A binder for this site on an HTH cro/C1-type domain-containing protein from an unclassified Sphingomonas faced a chemically mixed surface. Acidic and basic side chains lay among small alanines, glycines and exposed leucines, so a nanobody had to accommodate both kinds of charge while fitting closely against helices and loops. All structures and outcomes here were computed, with each mutation's effect inferred from a predicted interface and never measured.

Target sequence: MAYVLAMHPDNRLRELRKAAGLNQSQLAQRTGVSQPFISQVENQAASTLDIARMRIFAREFGCSPADLLANSDNPHRLSAEEQSLVDLFRSANSVQQAMALRVLAPLDGEKETREAA

Starting nanobody: QVQLVESGGGLVQAGGSLRLSCAASGIIFSISILAWYRQDPGKQRALVARINSDDTTVYDDSVKGRFTISRDNAKNTVHLQMNSLKPEDTAVYYCNARRRNSGVAYWGQGTQVTVSS

Predicted starting complex, target first:
Amino acid sequence: MAYVLAMHPDNRLRELRKAAGLNQSQLAQRTGVSQPFISQVENQAASTLDIARMRIFAREFGCSPADLLANSDNPHRLSAEEQSLVDLFRSANSVQQAMALRVLAPLDGEKETREAA
Amino acid sequence: QVQLVESGGGLVQAGGSLRLSCAASGIIFSISILAWYRQDPGKQRALVARINSDDTTVYDDSVKGRFTISRDNAKNTVHLQMNSLKPEDTAVYYCNARRRNSGVAYWGQGTQVTVSS
């Protein structure tokens, strides 16, 4: 019986590696993941990016494992600007968070009413 | 329009110290991944030190214990304190900044560090 080889889905490894300023050999050295595996994943060839390796690469890049998914596999991906907004919001205190939500609230035909003290 | 400007390079004797600085506009360092890279003649840029948005740090093995990366989020600057300099540390040093899920990195123009014996 014949079987189909594993699917080689698109991914963001090359994109994020280049943004981190690493070539494949440097990434391999830093992560302990073999350079042939990195090359195969980036070229969508003989290897598929598994979750364990996604965690290793994400730690090296300072991102989440989900950021390594292709856009088609991550329909809720935030843009870099949106992610920055979330990161700033999460680090803000509750007063700043409330102010941020009020700034972004709809402006359609509405004037700001009472502001929190 | 992100701009990164390095300063603090120069000529120094082996065993000496230098402090590199990088000032930025157009990017918020408190939520960014910041790094120093160096490039030897004829080679690709290599990571020297990185500081993540959570202040965790990574160093190339060749500089551990001698170099310290730090940032000042209030001034939007990142620094590289280089102690016990060796001739093999001679390179052009580049400041690098990126957001954690971004495929886009920003680079300074570089500052020359020359360590004479």

Residues are numbered sequentially along each chain, without an antibody numbering scheme. In the starting model, the binder's CDR1 lay against target Ser84, Asp87 and Leu88, CDR2 reached Glu60, and the framework met Ala20, Gly21, Asn23 and Gln26. CDR3 stretched from the target's Ala19 to its Gln83 and Asp87. Each round was built on, and compared with, the best design so far, called the baseline.

Round 1 made S30K in CDR1, and the modelled interaction stayed about the same. The serine had grazed target Leu88, whereas the longer lysine grazed Ser91. Neither formed a substantial contact, as might be expected at the rim of an interface, and the baseline stood.

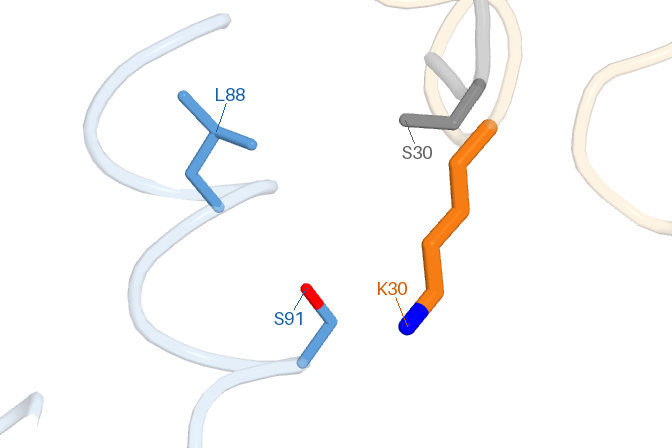
S30K near target Leu88 and Ser91, with the old side chain in gray, the new one in orange and target residues in blue. Each close-up shows one of several predicted models, with close polar atoms joined by dashes; the discussion ignores those that don't recur across predictions.

Round 2 tried R50K in CDR2, which was computed to be strongly unfavorable. Arg50 had formed a salt bridge with target Glu60 and hydrogen-bonded to its backbone, despite the nearby positive charge of target Arg30. The lysine variant could not be placed reliably and was dropped. Because lysine keeps the charge, arginine's reach and flat, hydrogen-bonding guanidinium group probably mattered too.

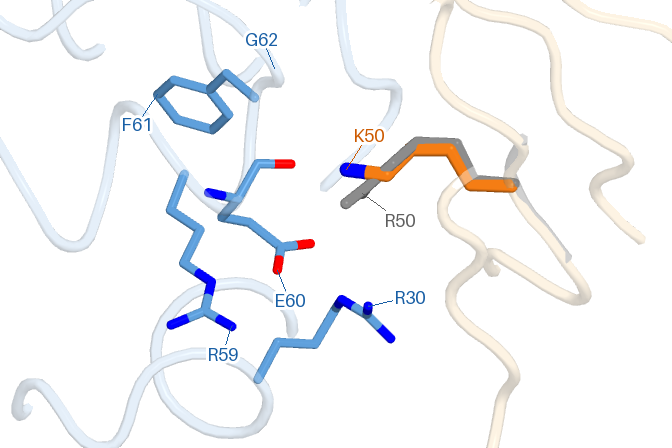
R50K laid onto the earlier pose, near target Arg30, Glu60 and Phe61.

In round 3, S30K was paired with N101S in CDR3, and the modelled interaction became much weaker. Asn101 had packed against target Asp67 and Gln83, hydrogen-bonded to the backbone of Leu78, and used its own backbone to bond to Arg12. With no dependable pose for the variant, the contacts could not show what had gone wrong. Neither mutation was kept.

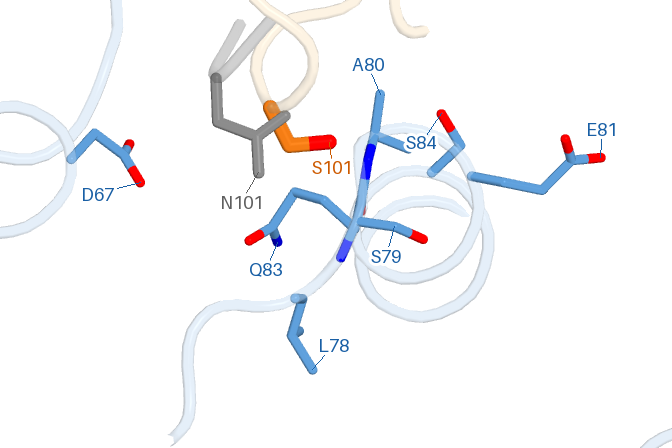
N101S laid onto the earlier pose, near target Asp67, Leu78 and Gln83.

Round 4 introduced R100H in CDR3, a mutation expected to hurt badly. Arg100 had rested on target Gln83 and made a salt bridge with Asp87, though target Arg90 was close by. Histidine is shorter and mostly uncharged at neutral pH, so it probably could not maintain that bridge. No convincing complex emerged, and arginine stayed.

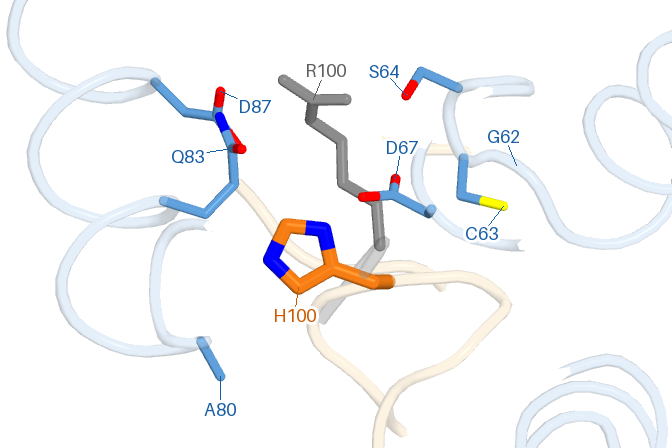
R100H laid onto the earlier pose, near target Asp67, Gln83 and Asp87.

Round 5 combined N96H and N101S, both in CDR3, and the modelled interaction got stronger. Asn96 had only brushed target Ala19, but the larger histidine hydrogen-bonded to that residue's backbone and packed on Ala20. Ser101 kept the backbone bond to target Arg12 and exchanged asparagine's other contacts for a hydrogen bond to Asp67. The pair became the baseline. Credit could not be divided, but N101S had now appeared in both a predicted loss and a predicted gain, suggesting that context mattered.

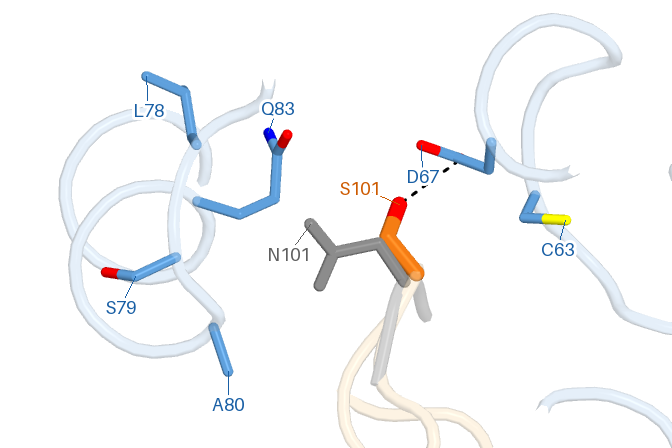
N101S near target Asp67, Leu78 and Gln83.

Round 6 applied S30K to this new baseline, with no appreciable change in the modelled interaction. A glancing contact with target Leu88 again gave way to one with Ser91, and the mutation was not retained.

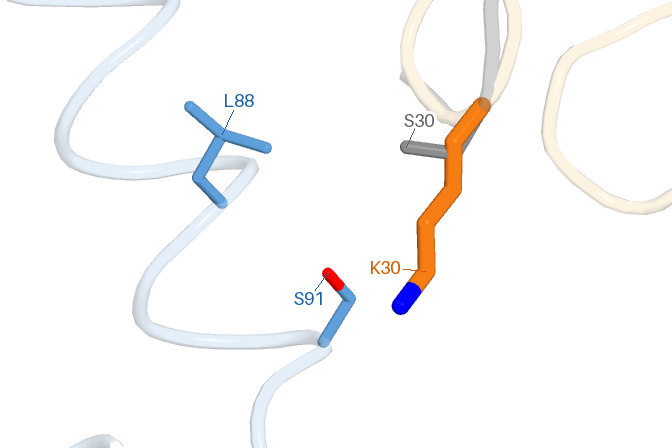
S30K near target Leu88 and Ser91.

Round 7 brought I31V in CDR1 together with S101G, a combination computed to be favorable. Valine, though smaller than isoleucine, still packed on target Ser84, Asp87 and Leu88. Glycine gave up the hydrogen bond to target Asp67 but preserved the one to Arg12, which needs no side chain. Meanwhile, binder Arg99 gained packing against target Glu81. A more flexible CDR3 may have settled more comfortably, although neither mutation was tested alone. Both were carried forward.

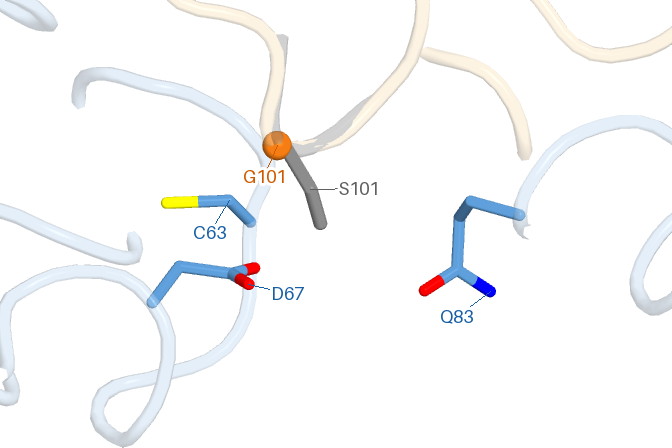
S101G near target Cys63, Asp67 and Gln83.

In round 8, the CDR3 mutations R98L and R99K made the modelled interaction far weaker. Arg98 had packed on target Ala19, Ala20 and Phe61 and hydrogen-bonded to the Phe61 backbone, while Arg99 had lain against Ala80 and Glu81. The variant adopted a different pose, with Leu98 on target Leu88 and Ser91 and Lys99 just reaching Asp87. Leucine's side chain cannot donate a hydrogen bond, which may have helped unseat the loop. The pair was discarded.

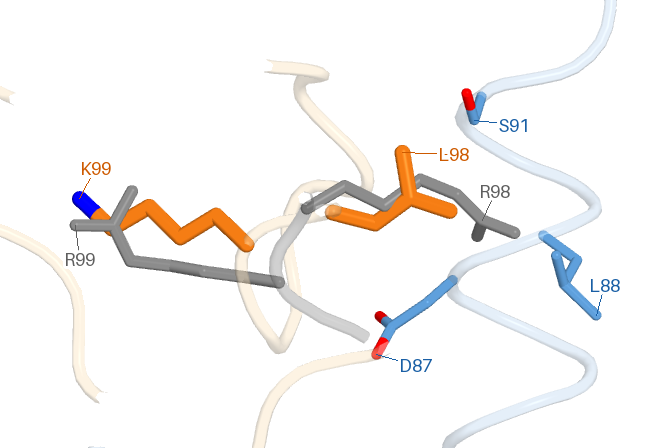
R98L and R99K near target Asp87, Leu88 and Ser91, with the old binder laid onto the new pose.

Round 9 tested V31L with H96Y, and together they were expected to hurt severely. Tyr96 kept the hydrogen bond to the backbone of target Ala19 and packed on Ala19 and Ala20, but Leu31 only skimmed Ser84 and Asp87. Elsewhere, binder Ile28 lost its packing on Leu88, Arg98 on Ala20, and Arg99 on Glu81. Leucine's different branching or tyrosine's bulk may have disturbed the overall fit, and the baseline was unchanged.

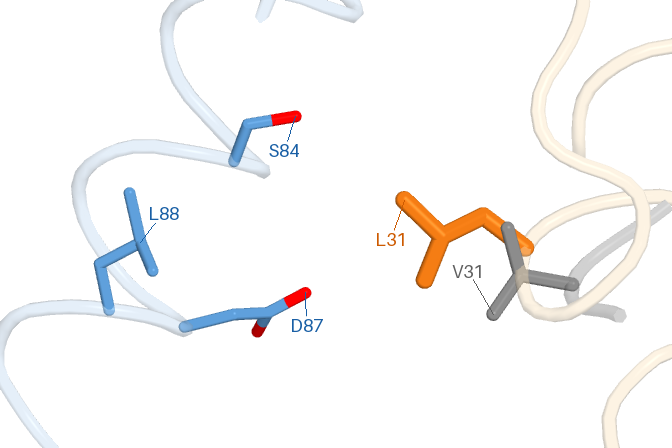
V31L near target Ser84, Asp87 and Leu88.

Round 10 made I28F in CDR1, which was computed to be roughly neutral. Phenylalanine packed on target Leu88 as isoleucine had. Either hydrophobic side chain could apparently cover that leucine, and isoleucine remained.

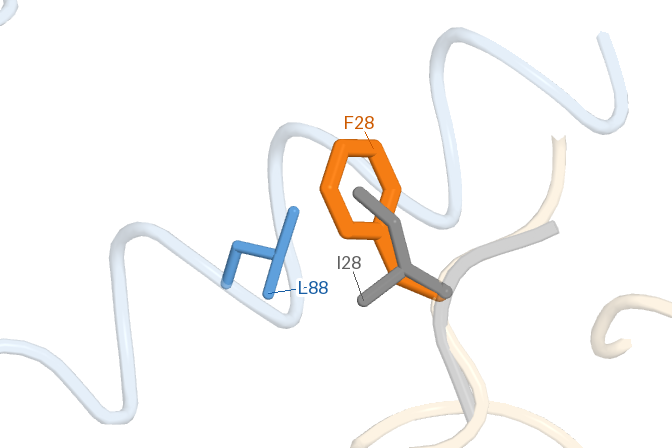
I28F beside target Leu88.

Round 11 joined R99G and S102K in CDR3, and the modelled interaction weakened sharply. Arg99 had packed on target Ala80 and Glu81, while Ser102 had sat lightly against Arg12, Leu16, Ala19 and Ala80. The variant had no reliable pose and was set aside. Glycine removed a packing side chain and lysine may have brought positive charge too near target Arg12, so either could have contributed.

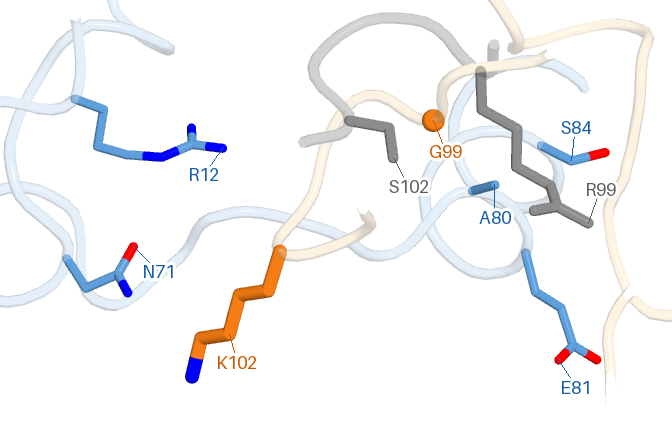
R99G and S102K near target Arg12, Ala80 and Glu81.

Round 12 returned to S30K, and the modelled interaction got stronger. Where serine had grazed target Leu88, lysine grazed both Leu88 and Ser91. Such faint contacts did not explain the gain. Lys30 joined the baseline, although its earlier neutral results suggested that any benefit depended on the surrounding sequence.

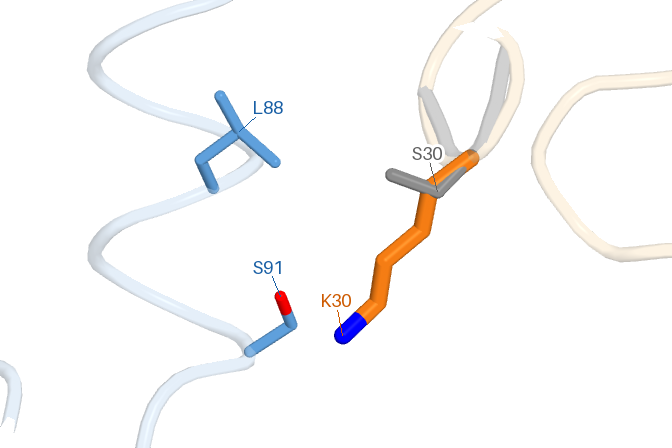
S30K near target Leu88 and Ser91.

In round 13, R100L and G101W were computed to be highly unfavorable. Leucine could not reproduce Arg100's salt bridge with target Asp87, and tryptophan added a large ring where glycine had approached target Arg12 through its backbone. Lost charge and crowding were both plausible causes, but the variant could not be positioned with confidence and was abandoned.

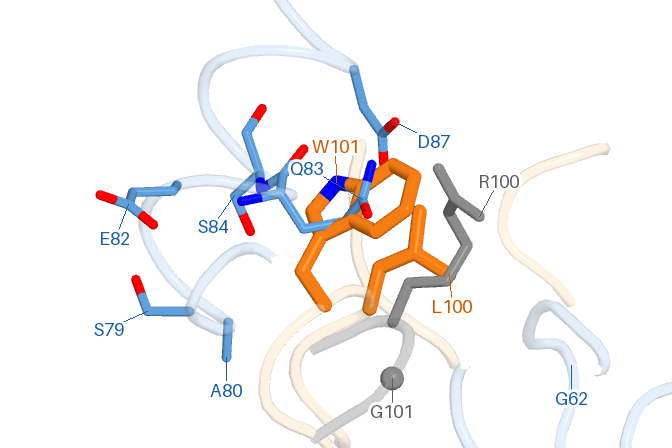
R100L and G101W laid onto the earlier pose, near target Ala80, Gln83 and Asp87.

Round 14 made S102A, leaving the modelled interaction essentially unchanged. Alanine made the same light contacts as serine with target Arg12, Leu16, Ala19 and Ala80. The hydroxyl therefore seemed to contribute little, and the baseline kept its serine.

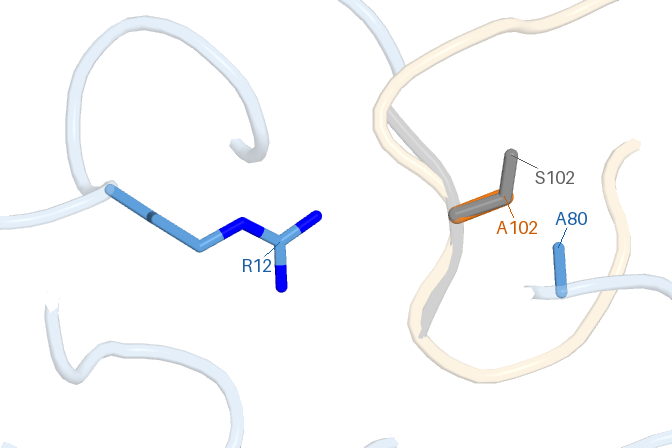
S102A near target Arg12 and Ala80.

Round 15 tried R99F, which was expected to hurt. Arginine had packed on target Ala80 and Glu81, whereas phenylalanine packed on Ala80 and Ser84. The ring still found a surface, but a flexible, positive side chain probably suited the acidic Glu81 better, even without a salt bridge. Arg99 was retained.

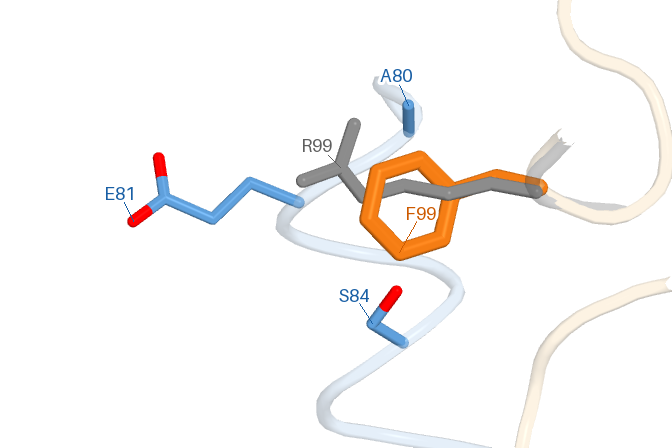
R99F near target Ala80, Glu81 and Ser84.

With R100S and G101P in round 16, the modelled interaction became far weaker. Serine lacked the length and charge to replace Arg100 at target Gln83 and Asp87. Proline restricts the backbone and has no amide hydrogen, so it may have disrupted the bond Gly101 had made to target Arg12. No trustworthy pose was found, and neither mutation was adopted.

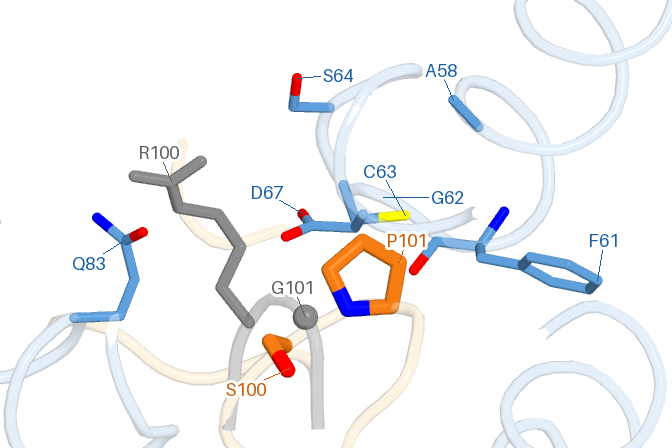
R100S and G101P laid onto the earlier pose, near target Gly62, Asp67 and Gln83.

Round 17 paired R100M with S102T and was computed to be very unfavorable. Methionine offers much of arginine's length but no charge for target Asp87, while threonine added a branch where Ser102 had lightly met target Arg12 and Ala80. The placement was again uncertain, and the pair was dropped. The result fitted a need for the salt bridge, though threonine's share remained unknown.

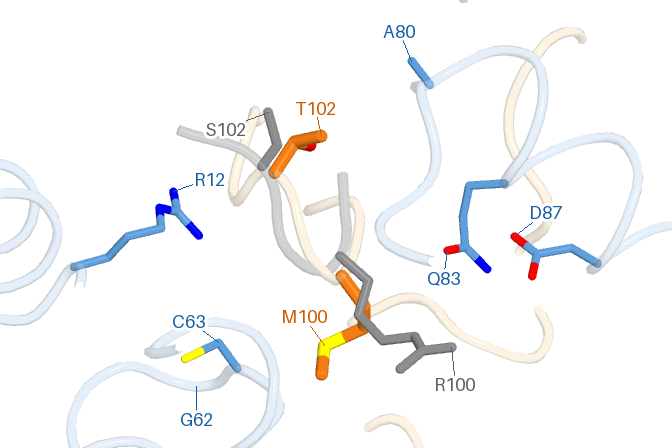
R100M and S102T near target Arg12, Gln83 and Asp87.

Round 18 made R50D and V58R in CDR2, which were expected to hurt greatly. Aspartate replaced the salt-bridge partner of target Glu60 with another negative charge, and arginine put a positive one where Val58 had brushed target Arg30. Both could have caused repulsion, though there was no credible pose to confirm it. The baseline stood.

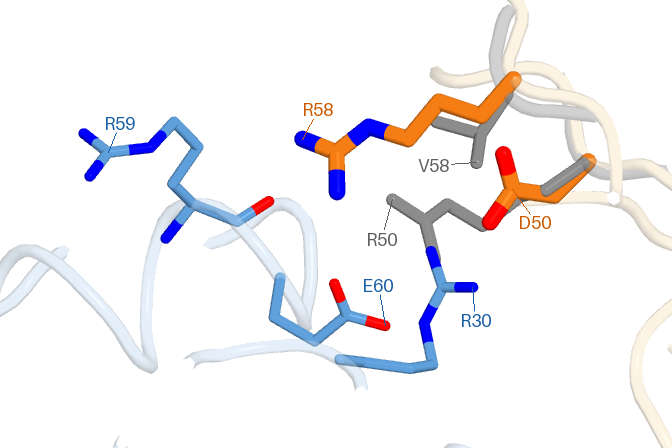
R50D and V58R laid onto the earlier pose, near target Arg30, Arg59 and Glu60.

The best design was the baseline from round 12, carrying S30K, I31V, N96H and N101G. Its interface was confidently predicted, and its modelled interaction was much stronger than that of the starting nanobody.

Final nanobody: QVQLVESGGGLVQAGGSLRLSCAASGIIFKVSILAWYRQDPGKQRALVARINSDDTTVYDDSVKGRFTISRDNAKNTVHLQMNSLKPEDTAVYYCHARRRGSGVAYWGQGTQVTVSS

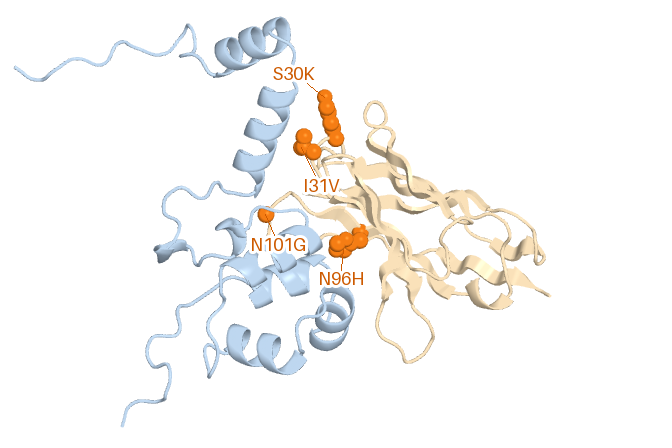
The whole final complex, with the target in pale blue, the binder in pale orange and side chains that differ from the start as orange spheres.

For this target, the predictions favor arginine at binder positions 50 and 100, forming salt bridges with target Glu60 and Asp87. They also favor Arg99 beside target Ala80 and Glu81, and Arg98 across Ala19, Ala20 and Phe61, although position 98 was only changed in a pair. Binder His96 and Tyr37 supply hydrogen bonds to the target backbone at Ala19 and Ala20. Target Leu88 appears to want hydrophobic cover, from isoleucine or phenylalanine at binder position 28 and a beta-branched residue such as valine at 31. Small residues fit binder positions 101 and 102, with glycine at 101 preserving the backbone bond to target Arg12, while lysine at 30 is a context-dependent extra.

The predictions argue against replacing the salt-bridging arginines, even with lysine at 50, and against phenylalanine at 99. More tentatively, since the evidence came from paired mutations, they discourage bulk or proline at 101, leucine at 31 with tyrosine at 96, and new like charges beside target Arg12, Arg30 or Glu60.